Student: How does a binder grip helices whose greasy side chains lie among tyrosines and charged groups? The target is an H-NS-like protein from Burkholderiaceae, possibly just one domain.

Target: MDEQKRQRIIAYIHHRMDEYGISIEHLAKVLAEEEKKIKPILFRDAYGNVWDGEGDMPDWLKRAVHAGQSTEHFMVEPEQ

Starting binder: MKKKAMKKLIKKRIKKLIKLAKKLMKNGGKEEKKKAKHLYKLLKELEEWFEEKPELDKEDMLFFYAALEVFGFSLAEIMAEMRRAAAQ

Folding the sequences together gives this model.
Amino acid sequence: MDEQKRQRIIAYIHHRMDEYGISIEHLAKVLAEEEKKIKPILFRDAYGNVWDGEGDMPDWLKRAVHAGQSTEHFMVEPEQ
Amino acid sequence: MKKKAMKKLIKKRIKKLIKLAKKLMKNGGKEEKKKAKHLYKLLKELEEWFEEKPELDKEDMLFFYAALEVFGFSLAEIMAEMRRAAAQ
């Protein structure tokens, strides 16, 4: 992408941020809230139990692994 | 990974803003169409820039969210102008 095009976009955004009163602090808050909404459902079983891969492995998944099932069997793609 | 999901969300929102700008270019008065055309051009360039980045770091995400917020307000202003003109 042409640097002139990038500078045009940057200039427009900075100008309108000043005009609308949009601050970096506000944007950081908005981004943090959006990241909280995007919680990947990394693992799901047939009964609707879910785990996002954070914290301790849930008992339903531990039992499946102990019984010889692969964790990939339960993996799902995150919803958007 | 949260970064990949966030990038996909930003891409989806850029495309929605482009679609809205195209609709506003077809509707409204001469001045509103001119403003929408200018925003459409900038949004297409933003999409080009976004697609050049295989990964977004924290600063990139702040920048693209700033862009989404700014363009969202700018398009909303055009929509408000169109509603006022239609009510006269």
């Amino acid at each position: 992408m042409d640097e002139q095009k990038r500078q045009r976009i940057i200039a427009y955004i900075h100008h309108r941020m000043d005009e609308y009163g949009i601050s970096i602090e506000h944007l950081a808050k908005v981004l943090a809230e959006e990241e909280k909404k995007i919680k990947p459902i990394l693992f799901r079983d047939a009964y609707g139990n879910v785990w996002d891969g954070e914290g301790d492995m849930p008992d339903w998944l531990k039992r499946a692994v102990h019984a010889g099932q692969s964790t990939e069997h339960f993996m799902v793609e995150p919803e958007q | 990974m949260k970064k990949k999901a966030m990038k996909k969300l930003i891409k989806k929102r850029i495309k929605k803003l482009i679609k809205l700008a195209k609709k506003l270019m077809k509707n409204g008065g001469k001045e509103e169409k001119k403003k929408a055309k200018h925003l459409y051009k900038l949004l297409k360039e933003l999409e080009e820039w976004f697609e050049e980045k295989p990964e977004l770091d924290k600063e990139d995400m702040l920048f693209f969210y700033a862009a989404l917020e700014v363009f969202g307000f700018s398009l909303a202003e055009i929509m408000a102008e169109m509603r006022r003109a239609a009510a006269q």

Tutor: It has to cover nonpolar surface without stranding polar groups. Every structure and every gain, loss or tie here is a computational estimate, not a measurement.

Student: Take binder substitutions one variant at a time, against the best so far, our baseline. Do aspartate in place of Glu45, glutamine in place of Lys58 and phenylalanine in place of Tyr65 strengthen or weaken the complex?

Tutor: They are predicted to strengthen it, and this becomes the baseline. In helix 2, the shorter Asp45 pairs with target Lys5 instead of Arg8. In helix 3, Phe65 keeps target Val30, Leu31 and Glu34 without a hydroxyl, while Gln58 makes no steady contact. The credit cannot be divided.

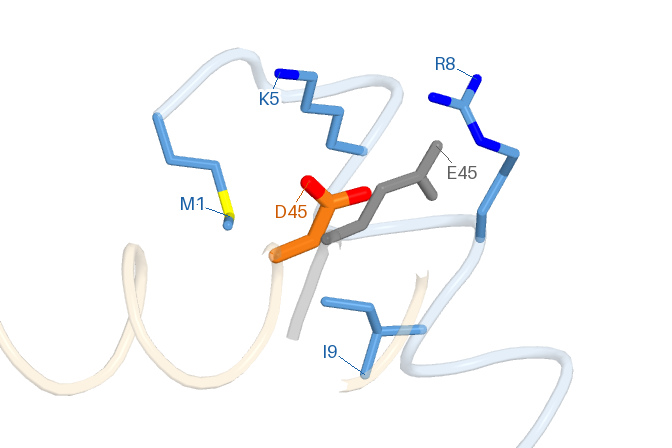
Aspartate (orange) in place of Glu45 (gray), with target Lys5, Arg8 and Ile9 (blue). Dashes in these pictures mark polar contacts in a single prediction; only those that persist from model to model count as bonds in the text.

Student: With arginine in place of Lys4, tryptophan in place of Glu69 and phenylalanine in place of Glu77, how does binding compare?

Tutor: It is predicted to be comparable, so the baseline stays. Trp69 reaches target His26 and Val30 besides Leu27, but Phe77 cannot keep the hydrogen bond to target Tyr20. Arg4 only grazes the target. Gains and losses may cancel.

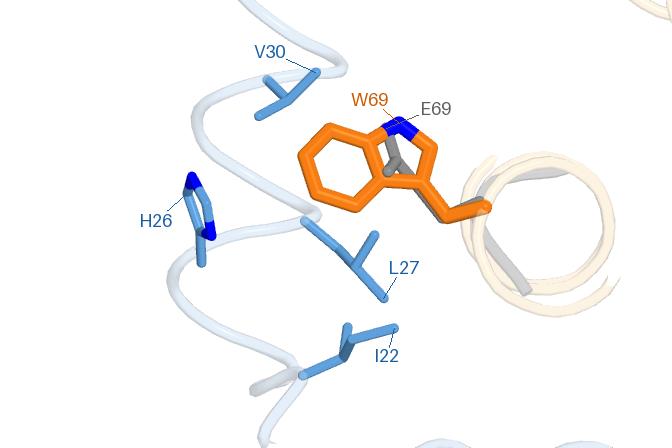
Tryptophan in place of Glu69, with target His26, Leu27 and Val30.

Student: Do tryptophan in place of Lys8, glutamate in place of Leu46 and leucine in place of Val70 bring stronger binding?

Tutor: No, predicted binding weakens greatly, with no reliable pose. Leu46 lay against target Ile9, and Val70 against Tyr12, Ile13 and Arg16; Lys8 had no steady partner. Charge on a greasy patch or crowding could be responsible.

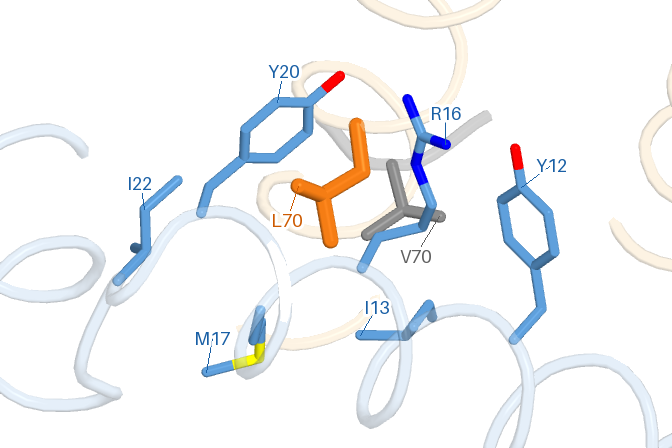
Leucine in place of Val70, with target Tyr12, Ile13 and Arg16.

Student: Suppose we put tryptophan in place of Met6, phenylalanine in place of Leu42 and glutamate in place of Trp49. What happens?

Tutor: Predicted binding drops sharply, and the pose is uncertain. Trp49 covered target Met1, Arg6, Ile9 and Ile10, which glutamate could hardly do. Larger rings might also crowd target Ile38 and Tyr12, where Met6 and Leu42 rested.

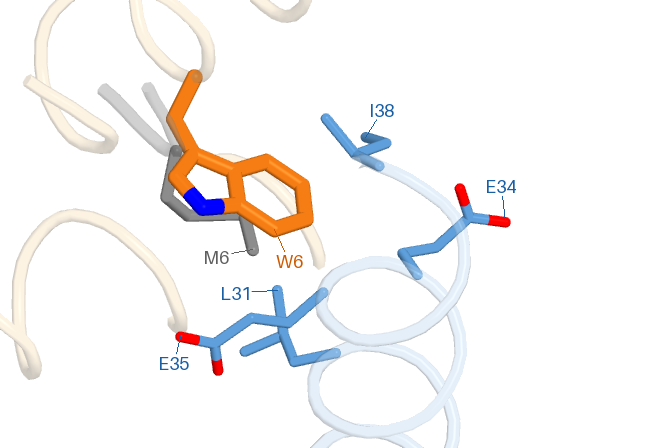
Tryptophan in place of Met6, with target Glu34, Glu35 and Ile38.

Student: True or false: with tyrosine in place of Phe63, the binder holds less tightly.

Tutor: True, as modelled. This helix 3 ring keeps target Ile10 but loses Ile13. The added hydroxyl probably suits those isoleucines poorly.

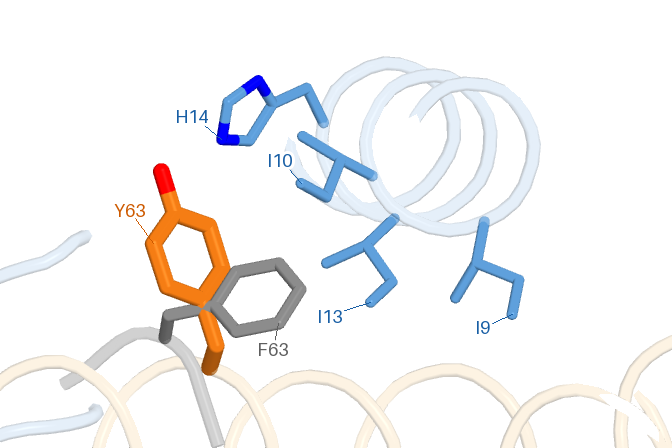
Tyrosine in place of Phe63, with target Ile10 and Ile13.

Student: Do arginine in place of Met6, histidine in place of Arg13 and isoleucine in place of Ser74 strengthen or weaken the complex?

Tutor: They are predicted to weaken it, leaving no trustworthy pose. Met6 packed on target Ile38, Arg13 paired with Glu34, and Ser74 hydrogen-bonded to Tyr12 and Tyr20, which an isoleucine side chain cannot do. Any of these might matter.

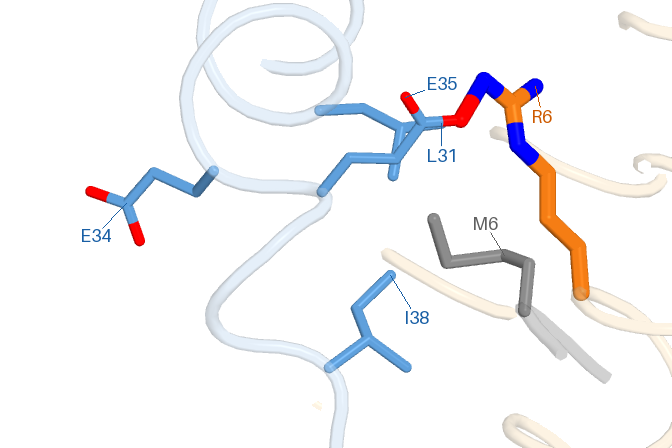
Arginine in place of Met6, with target Glu34, Glu35 and Ile38.

Student: With aspartate in place of Ser74, how does binding compare?

Tutor: It is predicted to improve, giving a new baseline. Asp74, in helix 3, keeps the hydrogen bonds to target Tyr12 and Tyr20 and adds a salt bridge to Arg16. Nearby packing shifts too, but a short carboxylate seems well matched to these donors.

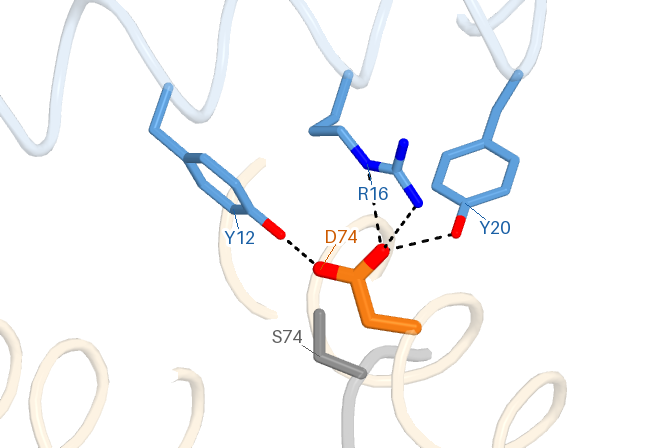
Aspartate in place of Ser74, with target Tyr12, Arg16 and Tyr20.

Student: Do glutamine in place of Met6, histidine in place of Phe63 and glutamate in place of Asp74 bring stronger binding?

Tutor: No, computed binding is far weaker, without a dependable pose. Gln6 and His63 put polar groups where nonpolar ones met target isoleucines, and Glu74 may be too long for aspartate's network. None is isolated.

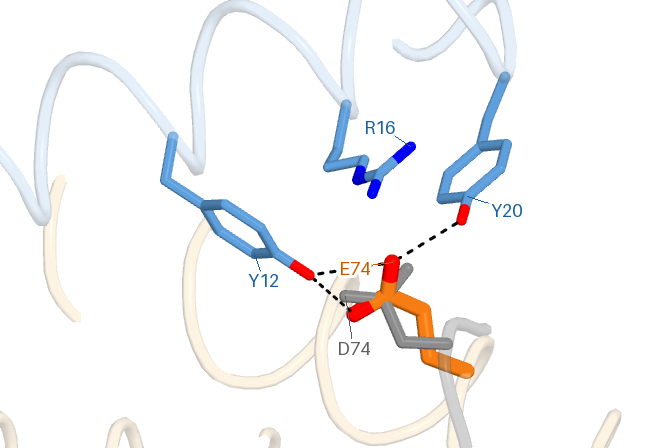
Glutamate in place of Asp74, with target Tyr12, Arg16 and Tyr20.

Student: What happens with serine in place of Met1, isoleucine in place of Leu9 and methionine in place of Phe73?

Tutor: Predicted binding increases, and all three carry forward. In helix 1, Ile9 meets target Ile38 rather than Glu34, plausibly a better nonpolar match. Met73 keeps target Tyr20 and Ile22, while the terminal Ser1 gives up Ile41 and Gly53 and just brushes Glu79.

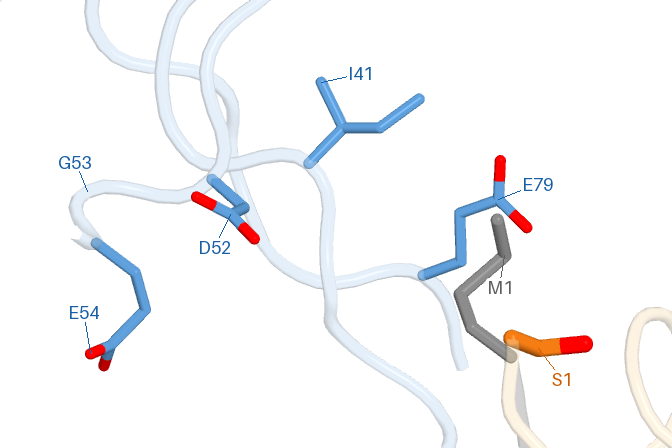
Serine in place of Met1, with target Ile41, Gly53 and Glu79.

Student: True or false: aspartate in place of Glu48, isoleucine in place of Phe65 and leucine in place of Met73 loosen binding.

Tutor: False; predicted binding is roughly equal, and the baseline stands. Asp48 hardly reaches target Met1, Ile65 keeps only Val30, and Leu73 only Tyr20. The thinner contacts don't explain the tie.

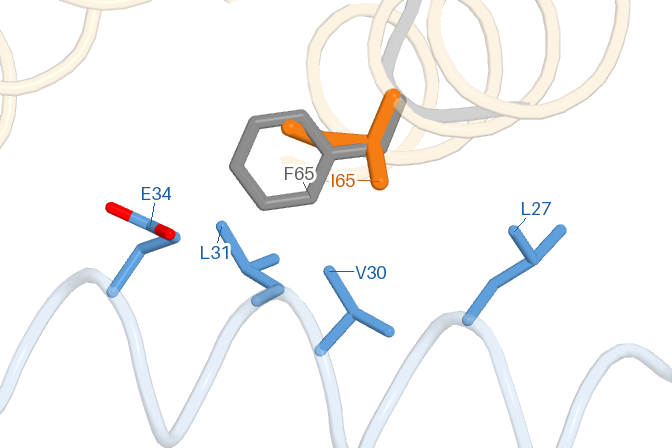
Isoleucine in place of Phe65, with target Val30, Leu31 and Glu34.

Student: On this baseline, does tyrosine in place of Phe63 strengthen or weaken the complex?

Tutor: It again weakens the modelled complex. The ring loses target Ile9 and Ile13, keeping Ile10, and binder Val70 slips off target Ile13 and Met17. This patch appears to want a purely nonpolar ring.

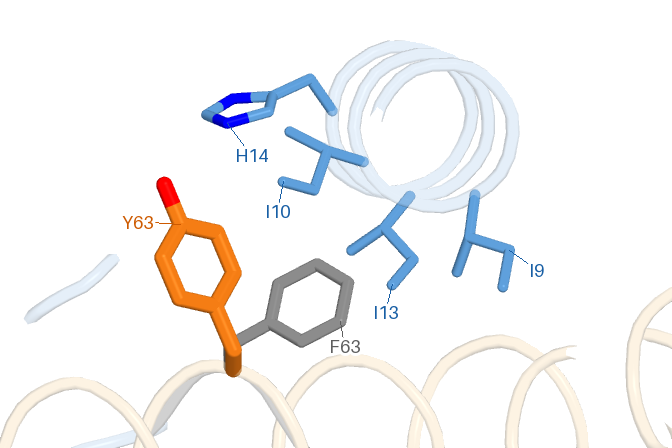
Tyrosine in place of Phe63, with target Ile9, Ile10 and Ile13.

Student: With phenylalanine in place of Gly29, isoleucine in place of Leu43 and glutamate in place of Pro54, how does binding compare?

Tutor: Comparably, by prediction, so none is kept. These loop and helix 2 positions make no steady target contact before or after.

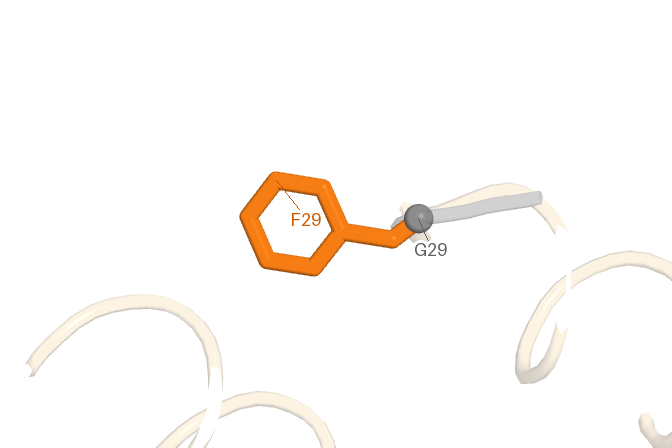
Phenylalanine in place of Gly29, with no target residue near enough to draw.

Student: Does tyrosine in place of Lys4 bring stronger binding?

Tutor: No, predicted binding matches the baseline, which stays. Tyr4 gains packing on target Ile41, but this peripheral contact apparently adds little.

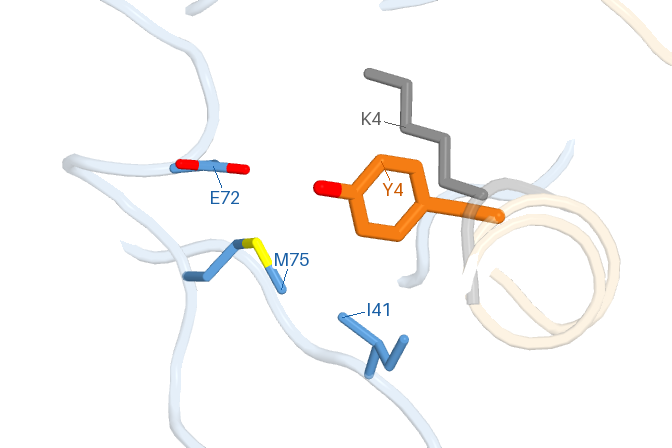
Tyrosine in place of Lys4, with the old binder laid onto the new pose beside target Ile41.

Student: What happens with isoleucine in place of Lys2, leucine in place of Met61 and valine in place of Glu69?

Tutor: Predicted binding increases, making this the baseline. Val69 rests on target Leu27 where glutamate met Ile22, Ile2 moves from target Ile38 to Glu35, and Leu61 only skims Leu31 and Glu35. Binder Gln58 gains a hydrogen bond to target Glu35. Removing charge from a greasy patch may help, though the substitutions came together.

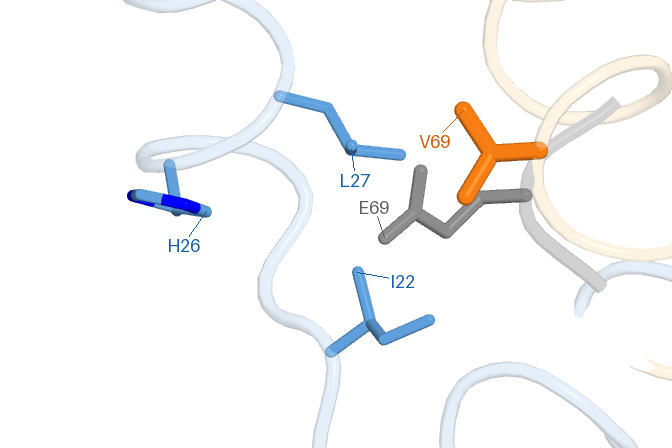
Valine in place of Glu69, with target Ile22 and Leu27.

Student: True or false: phenylalanine in place of Gly29, glutamine in place of Glu32 and arginine in place of Lys33 loosen binding.

Tutor: False; computed binding is about equal, and they are not kept. Old and new residues alike, around the start of helix 2, lack steady target contacts.

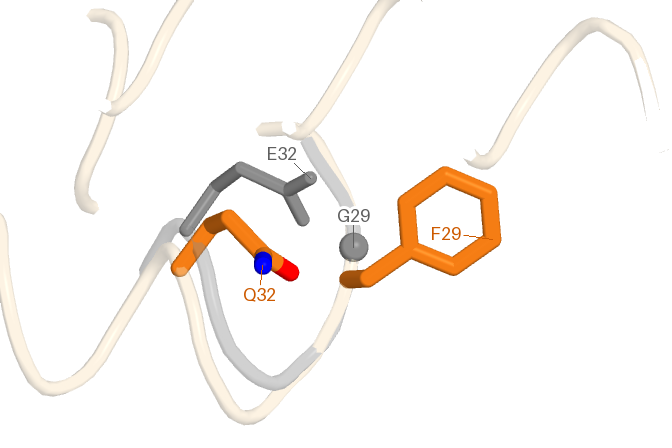
Phenylalanine in place of Gly29 and glutamine in place of Glu32, with no target residue near enough to draw.

Student: Does glutamate in place of Asp45 strengthen or weaken the complex?

Tutor: Neither, in the prediction, so aspartate stays. Both touch target Met1. The acid's length seems unimportant now, which cautions against crediting Asp45 for the first variant's gain.

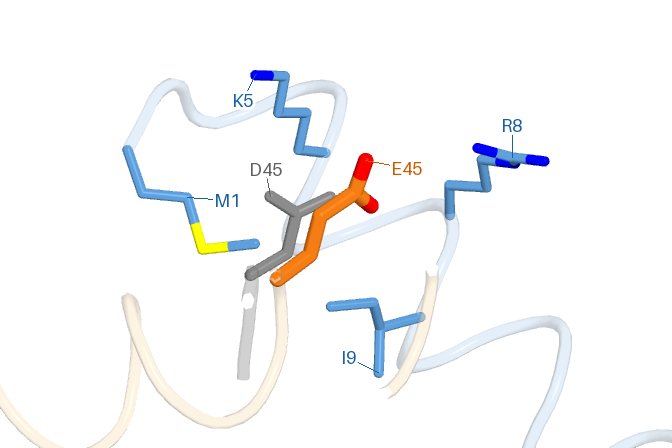
Glutamate in place of Asp45, with target Met1, Lys5 and Ile9.

Student: With glutamate in place of Ala5, how does binding compare?

Tutor: It is predicted to be similar, so alanine stays. Both pack on target Ile38; perhaps this helix 1 position leaves the charge exposed to water.

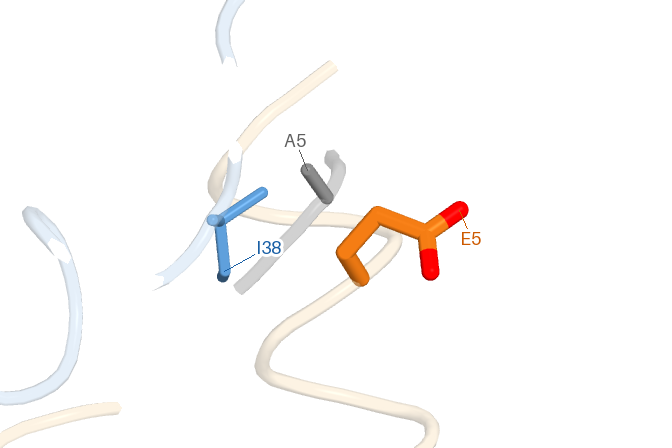
Glutamate in place of Ala5, with target Ile38.

Student: Which design is best overall?

Tutor: The baseline that gained Ile2, Leu61 and Val69. It is predicted to bind far better than the starting binder, with a confidently modelled interface.

Final binder: SIKKAMKKIIKKRIKKLIKLAKKLMKNGGKEEKKKAKHLYKLLKDLEEWFEEKPELDQEDLLFFFAALVVFGMDLAEIMAEMRRAAAQ

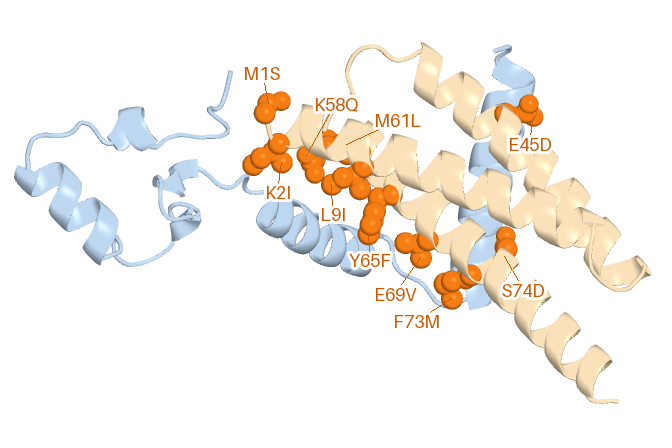
The final complex, with the target pale blue, the binder pale orange and side chains that differ from the start as orange spheres.

Student: What does this target want from a binder?

Tutor: The predictions favor nonpolar cover for target Ile9, Ile10 and Ile13, supplied by binder Trp49, Phe63, Val70 and Phe71. Binder Leu62, Phe65 and Val69 continue it across target Leu27, Val30 and Leu31, while binder Met6 and Ile9 meet target Ile38. They also favor a short acid at binder position 74, joining target Tyr12, Arg16 and Tyr20.

The clearest thing to avoid is a hydroxyl on the ring at binder position 63. Charge at 46 or 49 and replacing Met6 are suspect too, though seen only in combinations. Extra peripheral contacts and substitutions away from the interface offer little predicted gain.